Engineer: The target is the ribonuclease inhibitor from Atopostipes, possibly a single domain of it: MKIMVIDGDFMVTKDLMYAHLNRVFSFPKYFGSNLDALWDVLNESSEPTVVEFTHVNAVIEHLGKYGEKLVSIFHQLDEENEFYTVNFYPGEIKANK

The starting minibinder is: GGRELFERAIAELSLEELERLLRIHRFIVEVLEEMPNGEEVMRKVVRVVAGSRNGAERALFAWIQEDREGSRRFLEEQVERRRAQ

In silico complex, binder last:
């Protein structure tokens, strides 16, 4: 089982968002850096993965509607792909429970 | 220059916000080092952020483009000073 931490604080622009995601997930070289391509590459893996999506409020602040679409993709991933669990944190991951 | 602008932009920020800016600084430098087109990415980021309402982020990215090491050292010093208070 993989644990992957993504951080909305780093998603200051679309380019930085994709750079951050690529660093965490190691996307293939053909990745087109758009939301449809993101959905496709995330669903290529069958390795059980937990995603800790931190500072979610920051991605909305930085990217507006585009940030909302990114968050929706991760909600959809959590709901529809049995290999993913996505936990969402407005800020930092709390040590308690 | 970039230092004076950044200094004014962070004058009222909390320790938590300063630590956030330091994390962002470290991330940006790492991205620039890892990407073959990192300088082009940095130029685009600075252009996009110039329109941001977040003055501290605008000033941070402008100064990183001028002097990556100096901006890091200054930000680390400010974090340390605030922690000592």
């Amino acid at each position: 089982m993989k644990i992957m931490v993504i951080d909305g604080d780093f998603m200051v622009t679309k380019d930085l968002m994709y750079a951050h995601l690529n660093r965490v997930f190691s996307f293939p070289k053909y990745f087109g850096s758009n939301l449809d391509a993101l959905w496709d590459v995330l669903n290529e893996s069958s390795e059980p993965t937990v995603v800790e999506f931190t500072h979610v409020n920051a991605v909305i602040e930085h990217l507006g509607k585009y940030g909302e679409k990114l968050v929706s993709i991760f909600h959809q991933l959590d709901e529809e792909n049995e290999f993913y669990t996505v936990n969402f944190y407005p800020g930092e991951i709390k040590a308690n429970k | 220059g970039g230092r004076e602008l950044f200094e004014r932009a962070i004058a009222e920020l909390s320790l938590e916000e300063l630590e956030r800016l330091l994390r962002i600084h470290r991330f940006i430098v790492e991205v620039l080092e890892e990407m073959p087109n990192g300088e082009e990415v940095m130029r685009k980021v600075v252009r996009v952020v110039a329109g941001s309402r977040n003055g501290a982020e605008r000033a941070l990215f402008a100064w990183i483009q001028e002097d990556r090491e100096g901006s890091r050292r200054f930000l680390e010093e400010q974090v340390e000073r605030r922690r000592a208070q």

Analyst: Every structure and binding outcome here comes from prediction, with nothing measured.

Engineer: What happens in the first trial, with binder mutations R23→W and E34→L?

Analyst: The predicted effect is strongly negative. In the starting design, our baseline, both sit on helix 2: binder R23 forms salt bridges with target D7 and D9, and binder E34 with the target's own R23. Hydrophobic side chains cannot replace those charge pairs, which may be why the variant finds no reliable placement.

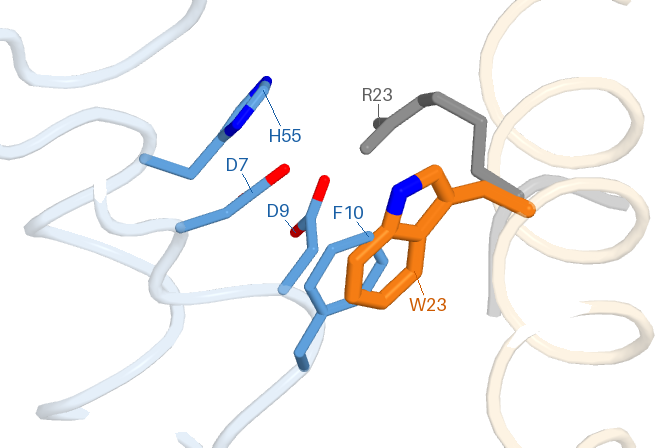
R23→W overlaid on the baseline pose near target D7, D9, F10 and H55, with the old side chain gray, the new one orange and target residues blue. Each close-up shows one of several predicted models, with close polar atoms joined by dashes; the discussion ignores those that don't recur across predictions.

Engineer: And R23→Q, F27→Y and E34→Y?

Analyst: Computed binding goes down sharply. The same salt bridges are removed, while binder F27, which rests against target F10, L16 and H20, gains a hydroxyl. The model cannot settle on a complex, so the tyrosine at 27 cannot be judged separately.

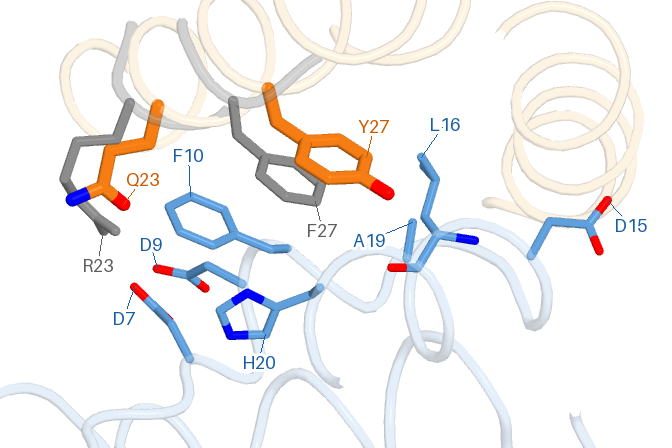
F27→Y and R23→Q overlaid on the baseline pose near target D7, D9, F10, L16 and H20.

Engineer: What about E30→M, K44→Y and E57→A?

Analyst: That variant is far inferior by the score, and its position on the target is uncertain. In the baseline, binder E30 pairs with target R23, E57 on helix 4 hydrogen-bonds to target H62, and K44 on helix 3 only grazes target D15. Removing the two polar links is a plausible cause.

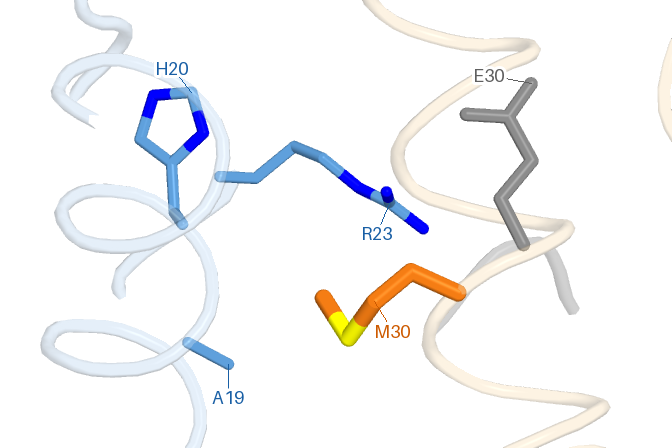
E30→M with target A19, H20 and R23.

Engineer: How do E34→R, M35→D and V48→K fare?

Analyst: The predicted effect is negative. Binder R34 still lies against target R23, but like charges replace the salt bridge. In the binder's loop, D35 loses the methionine's faint contact with target A19, and on helix 3, K48 only brushes target T13, where valine packed. Repulsion and looser packing probably outweigh a new contact between binder R23 and target F10.

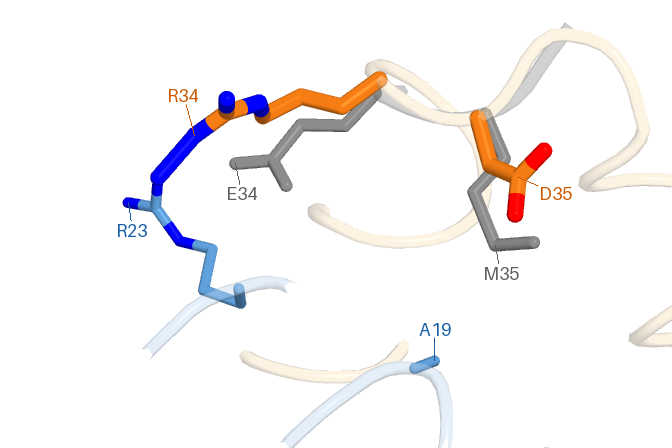
E34→R and M35→D with target A19 and R23.

Engineer: Suppose the mutations are R20→F, F27→Y and E30→G.

Analyst: They are predicted to be highly deleterious, leaving no dependable pose. Binder R20 on helix 2 forms a salt bridge with target D9 and a hydrogen bond to target H62, and phenylalanine can make neither. Glycine at 30 gives up the pairing with target R23 and may weaken the helix. Again, the tyrosine's share is unknown.

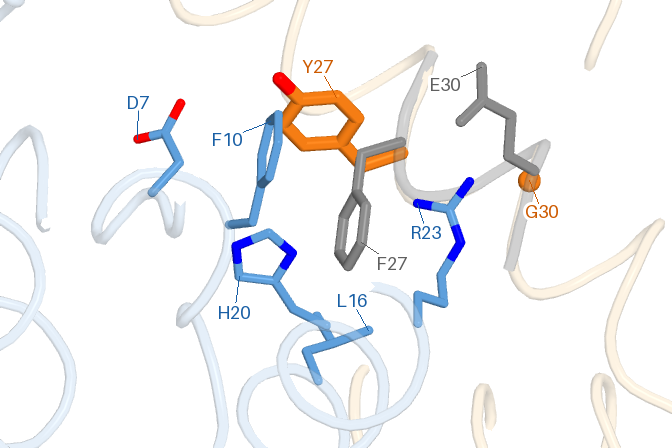
F27→Y and E30→G overlaid on the baseline pose near target D7, F10, L16, H20 and R23.

Engineer: What do E34→P and F61→Y do?

Analyst: Computed binding goes down a long way, and no convincing complex emerges. Proline removes binder E34's salt bridge with target R23 and tends to disrupt helices. Binder F61 on helix 4 packs against target V12, where an added hydroxyl might lack a partner. Either mutation could be responsible.

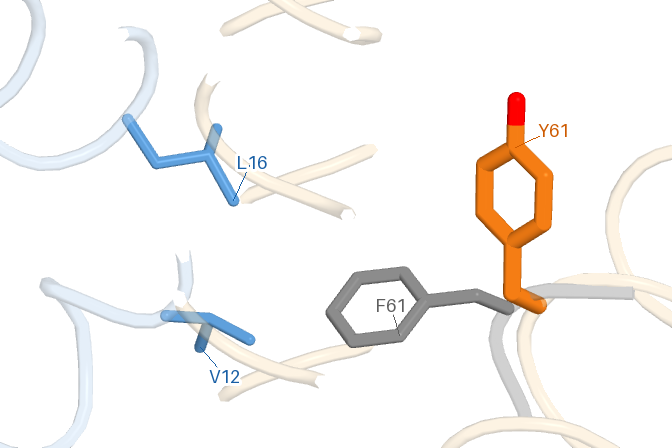
F61→Y overlaid on the baseline pose near target V12 and L16.

Engineer: And I24→M, F27→V and E57→A?

Analyst: The predicted effect is heavily negative, with the docking unresolved. Binder I24 on helix 2 has only glancing contact with target D9 and F10. Valine at 27 is probably too short to span target F10, L16 and H20 as the ring does, and alanine at 57 cannot hydrogen-bond to target H62.

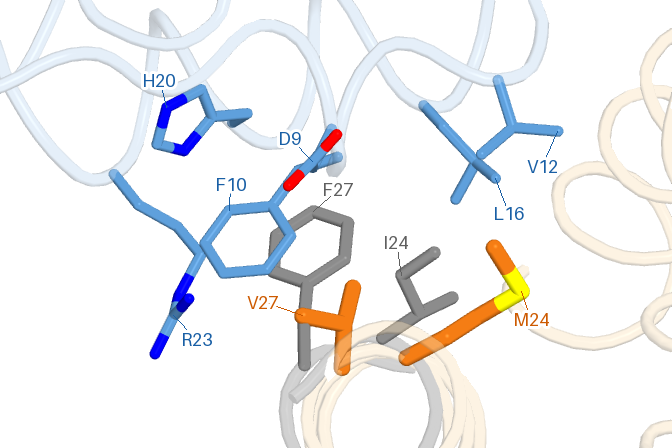
F27→V and I24→M overlaid on the baseline pose near target D9, F10, V12, L16, H20 and R23.

Engineer: What comes of I24→F, E30→D, M35→Y and K44→L?

Analyst: By the score, this is much inferior, and it cannot be placed with confidence. Binder positions 24, 35 and 44 only skim the target in the baseline, near its D9, A19 and D15 respectively. The new rings may crowd the interface, or the shorter aspartate may fall short of target R23, but the contacts cannot tell us.

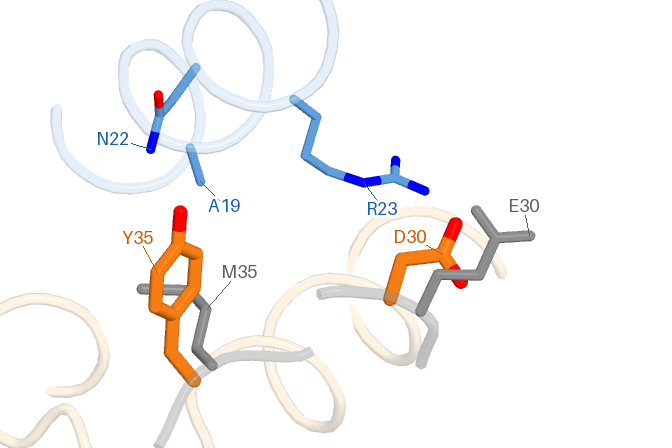
E30→D and M35→Y overlaid on the baseline pose near target A19, N22 and R23.

Engineer: How about I24→K with G55→K?

Analyst: Computed binding goes up, and this becomes the baseline. Where isoleucine hardly made contact, binder K24 packs against target D9, forms a salt bridge with it, and hydrogen-bonds to its backbone and to target H62. A long, positive side chain seems to suit this acidic spot. Binder R23 trades target D7 and D9 for E92 and F10, and binder V45 leaves target L16. K55 has no lasting target contact, but replacing glycine could steady helix 4, so the credit may be shared.

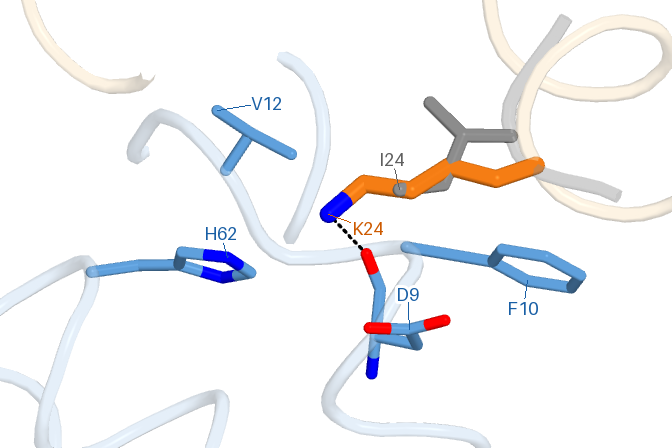
I24→K with target D9, F10, V12 and H62.

Engineer: From there, what about K24→R and I28→S?

Analyst: The pair is predicted to be strongly deleterious. Binder R24 keeps the contacts with target D9 but loses the hydrogen bond to target H62, which binder E57 picks up. On helix 2, isoleucine at 28 packs against target L16, whereas serine scarcely reaches it. Losing that hydrophobic cover is a likely cost, though arginine may contribute.

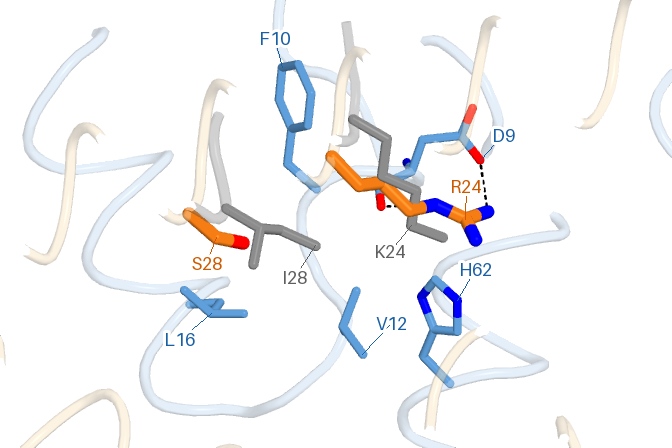
K24→R and I28→S with target D9, F10, V12, L16 and H62.

Engineer: And H25→F, I28→V and V31→S, all on helix 2?

Analyst: The predicted effect is positive, so all three join the baseline. Binder V28, unlike serine, keeps the packing against target L16. S31 only skims target L16 and R23, where valine packed, and position 25 stays off the interface. Binder R20 gains a salt bridge to target D7 and a hydrogen bond to target H55, and binder K24 packs against target F10, while binder R23 loses target F10 and E92. Smaller side chains may let the helix seat differently, but none is tested alone.

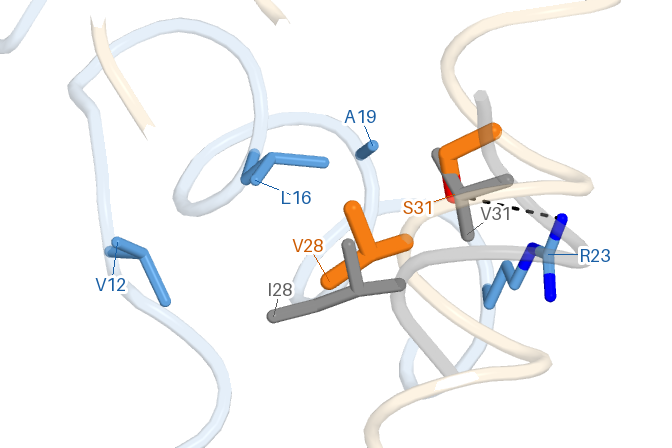
V31→S and I28→V with target V12, L16, A19 and R23.

Engineer: What do G2→N and R8→K do?

Analyst: They are predicted to be neutral, and the baseline stands. Both lie on binder helix 1, without sustained target contact before or after.

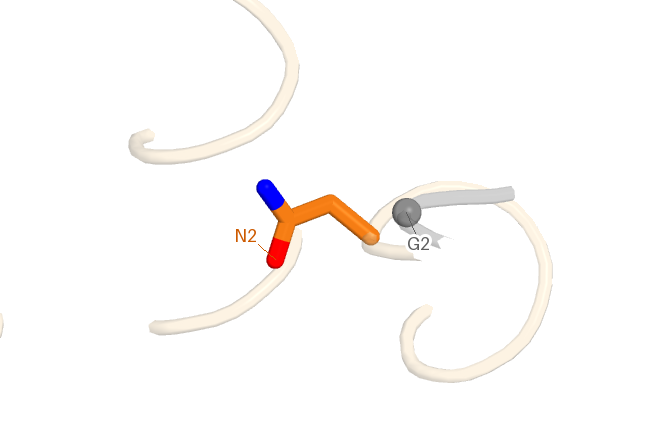
G2→N, with no target residue near enough to draw.

Engineer: What about F27→H, L32→V, V48→A and E57→K?

Analyst: Computed binding goes down steeply, and the pose becomes unreliable. Binder F27 now spans target F10, L16, A19, H20 and R23, and histidine is smaller and more polar. Alanine shortens binder V48, which packs against target V12 and H62, while binder L32 only grazes target L16. Lysine at 57 would remove a like-charge approach to target D9, but any benefit is apparently swamped.

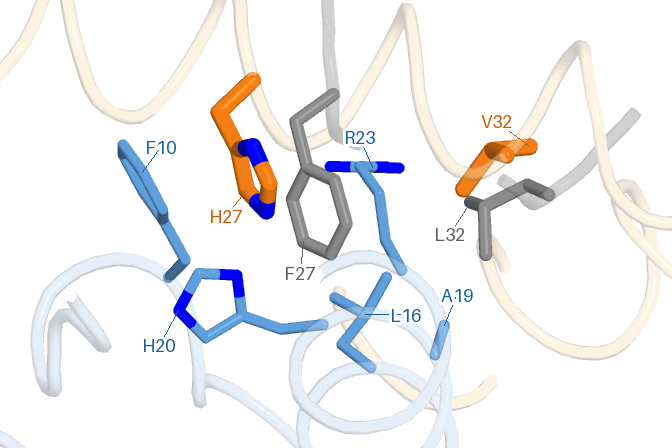
F27→H and L32→V with target F10, L16, A19, H20 and R23.

Engineer: And L22→E, R53→E and R68→M?

Analyst: The predicted effect is about nil, so the baseline is kept. These binder positions, in helix 2, a loop and helix 5, make no steady contact with the target. Elsewhere, binder R20 loses target D7, K24 swaps its polar bonds with target D9 for one to H62, binder R23 regains target E92, and M35 meets target L16. The exchanges appear to balance.

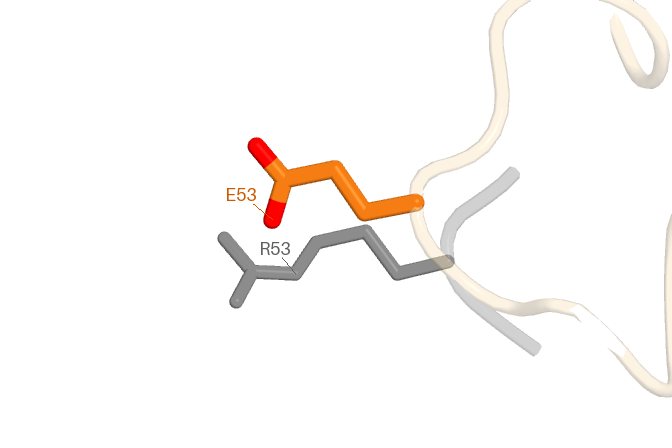
R53→E, with no target residue near enough to draw.

Engineer: How do R20→M, S31→D, L32→I and E34→D turn out?

Analyst: The variant is far inferior by the score, with no trustworthy pose. Binder R20 now pairs with target D7, D9 and E92 and hydrogen-bonds to target H55, a network methionine cannot sustain. Aspartate at 31 also brings charge near target L16 and A19. Binder L32 and E34 have little or no contact in this baseline, so I suspect the lost arginine most.

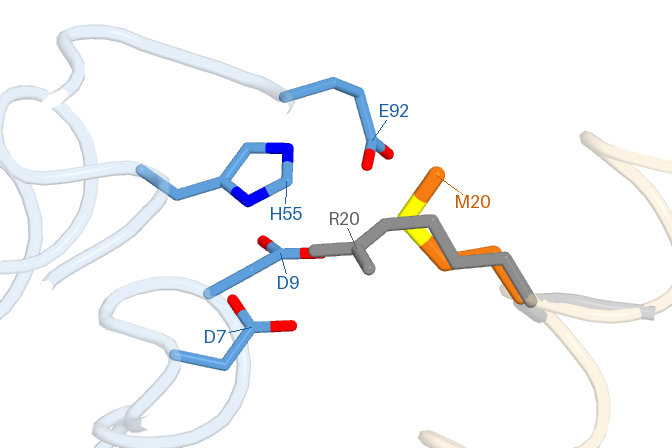
R20→M overlaid on the baseline pose near target D7, D9, H55 and E92.

Engineer: What happens with F27→K and M35→I?

Analyst: The predicted effect is large and negative. Binder K27 retains target F10 but loses L16, A19, H20 and R23, suggesting that a flexible, charged chain cannot fill the ring's space. Binder I35 gives up methionine's packing against target D15 and only brushes target L16 and A19. Binder R20 also loses its salt bridge to target D7.

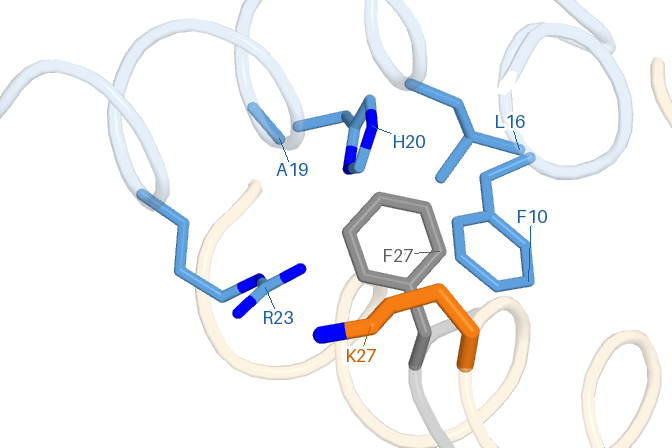
F27→K with target F10, L16, A19, H20 and R23.

Engineer: And F27→Y with V49→I?

Analyst: This pair is predicted to be neutral and is not carried forward. Binder Y27 keeps packing against target F10, L16 and H20 and adds backbone hydrogen bonds to the latter two. On helix 3, I49 packs against target V12, which valine only grazed. Binder R20 and K24 lose salt bridges, perhaps offsetting those gains. Tyrosine thus fits here, so its earlier losses may reflect the accompanying mutations or the different baseline.

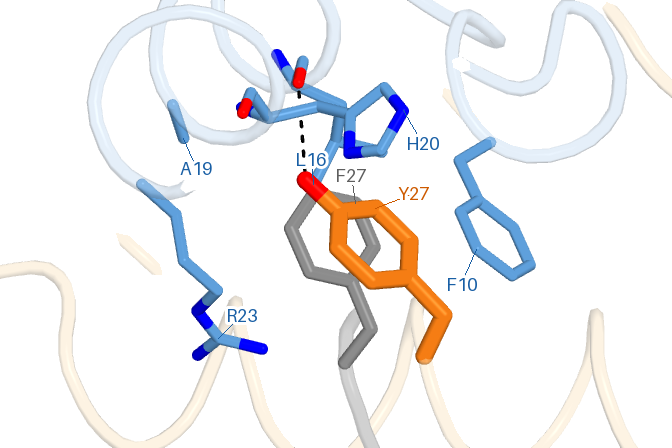
F27→Y with target F10, L16, A19, H20 and R23.

Engineer: What about K24→R, E34→A, V41→E and E57→T?

Analyst: Computed binding goes down. Binder R24 reaches target H62 but loses the salt bridge to target D9. On helix 3, V41 packs against target D15; glutamate adds a hydrogen bond to target T13 but sets acid beside acid. Neither A34 nor T57 contacts the target steadily, and binder R20 loses target D7. Both variants with arginine at 24 fare worse, though each has other plausible causes.

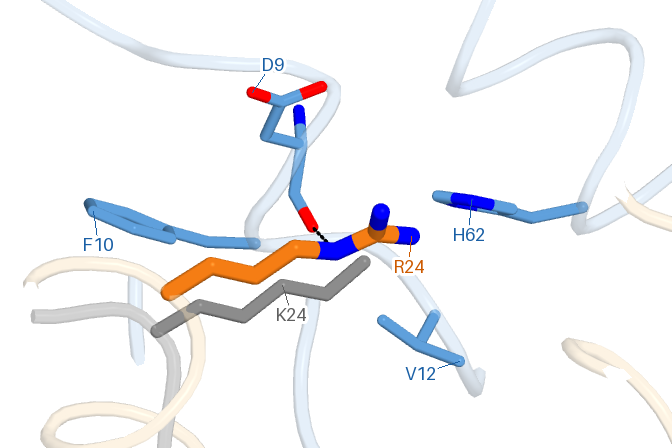
K24→R with target D9, F10, V12 and H62.

Engineer: And L22→E, K44→E, I64→M and E77→R?

Analyst: This variant is superior by the score and becomes the baseline. Binder E44 packs against target T13, which lysine only brushed, although it approaches the like-charged target D15. The other three, on helices 2, 4 and 5, stay off the interface. Binder R23 gains target E92, K24 gains target H62 and M35 gains target L16, while R20 loses target D7. Those shifts also appear in neutral trials, so the contacts do not really explain the gain.

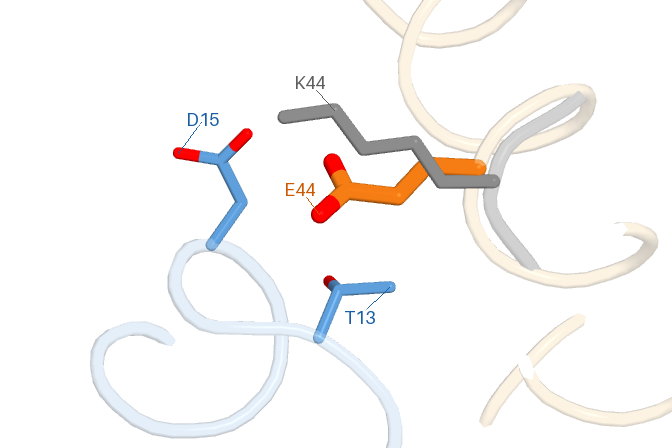
K44→E with target T13 and D15.

Engineer: Which design is best overall?

Analyst: That one, which is far superior to the start by the score and has a confidently predicted interface. It carries L22→E, I24→K, H25→F, I28→V, V31→S, K44→E, G55→K, I64→M and E77→R, and its sequence is: GGRELFERAIAELSLEELERLERKFRFVVESLEEMPNGEEVMREVVRVVAGSRNKAERALFAWMQEDREGSRRFLERQVERRRAQ

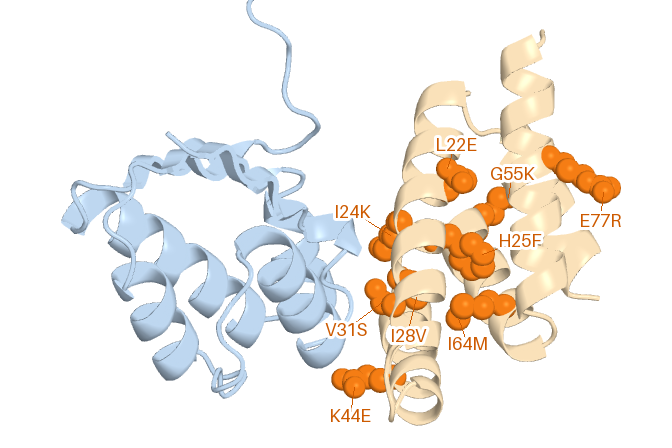
The whole final complex, with the target pale blue, the binder pale orange and side chains that differ from the start as orange spheres.

Engineer: What does this target want from a binder?

Analyst: The predictions favor positive side chains facing the target's acidic patch: binder R20 at target D9 and H55, binder R23 at target E92, and K24 at target D9 and H62. Beside them, they favor an aromatic ring at binder 27, phenylalanine or tyrosine, over target F10, L16 and H20, and a hydrophobic residue at 28 against target L16. Binder M35, V41, V45 and V48 extend the packing across target D15, L16, V12 and H62, while E44 lies against target T13. An acid at binder 34 complements target R23, and a small serine is tolerated at 31.

Since the mutations come in groups, the warnings are inferences. The predictions disfavor stripping the charge from binder 20, 23 or 30, replacing the ring at 27 with valine, histidine or lysine, and putting serine at 28 or arginine at 24. They also argue against a positive charge or proline at 34, an acid at 41, and alanine or lysine at 48.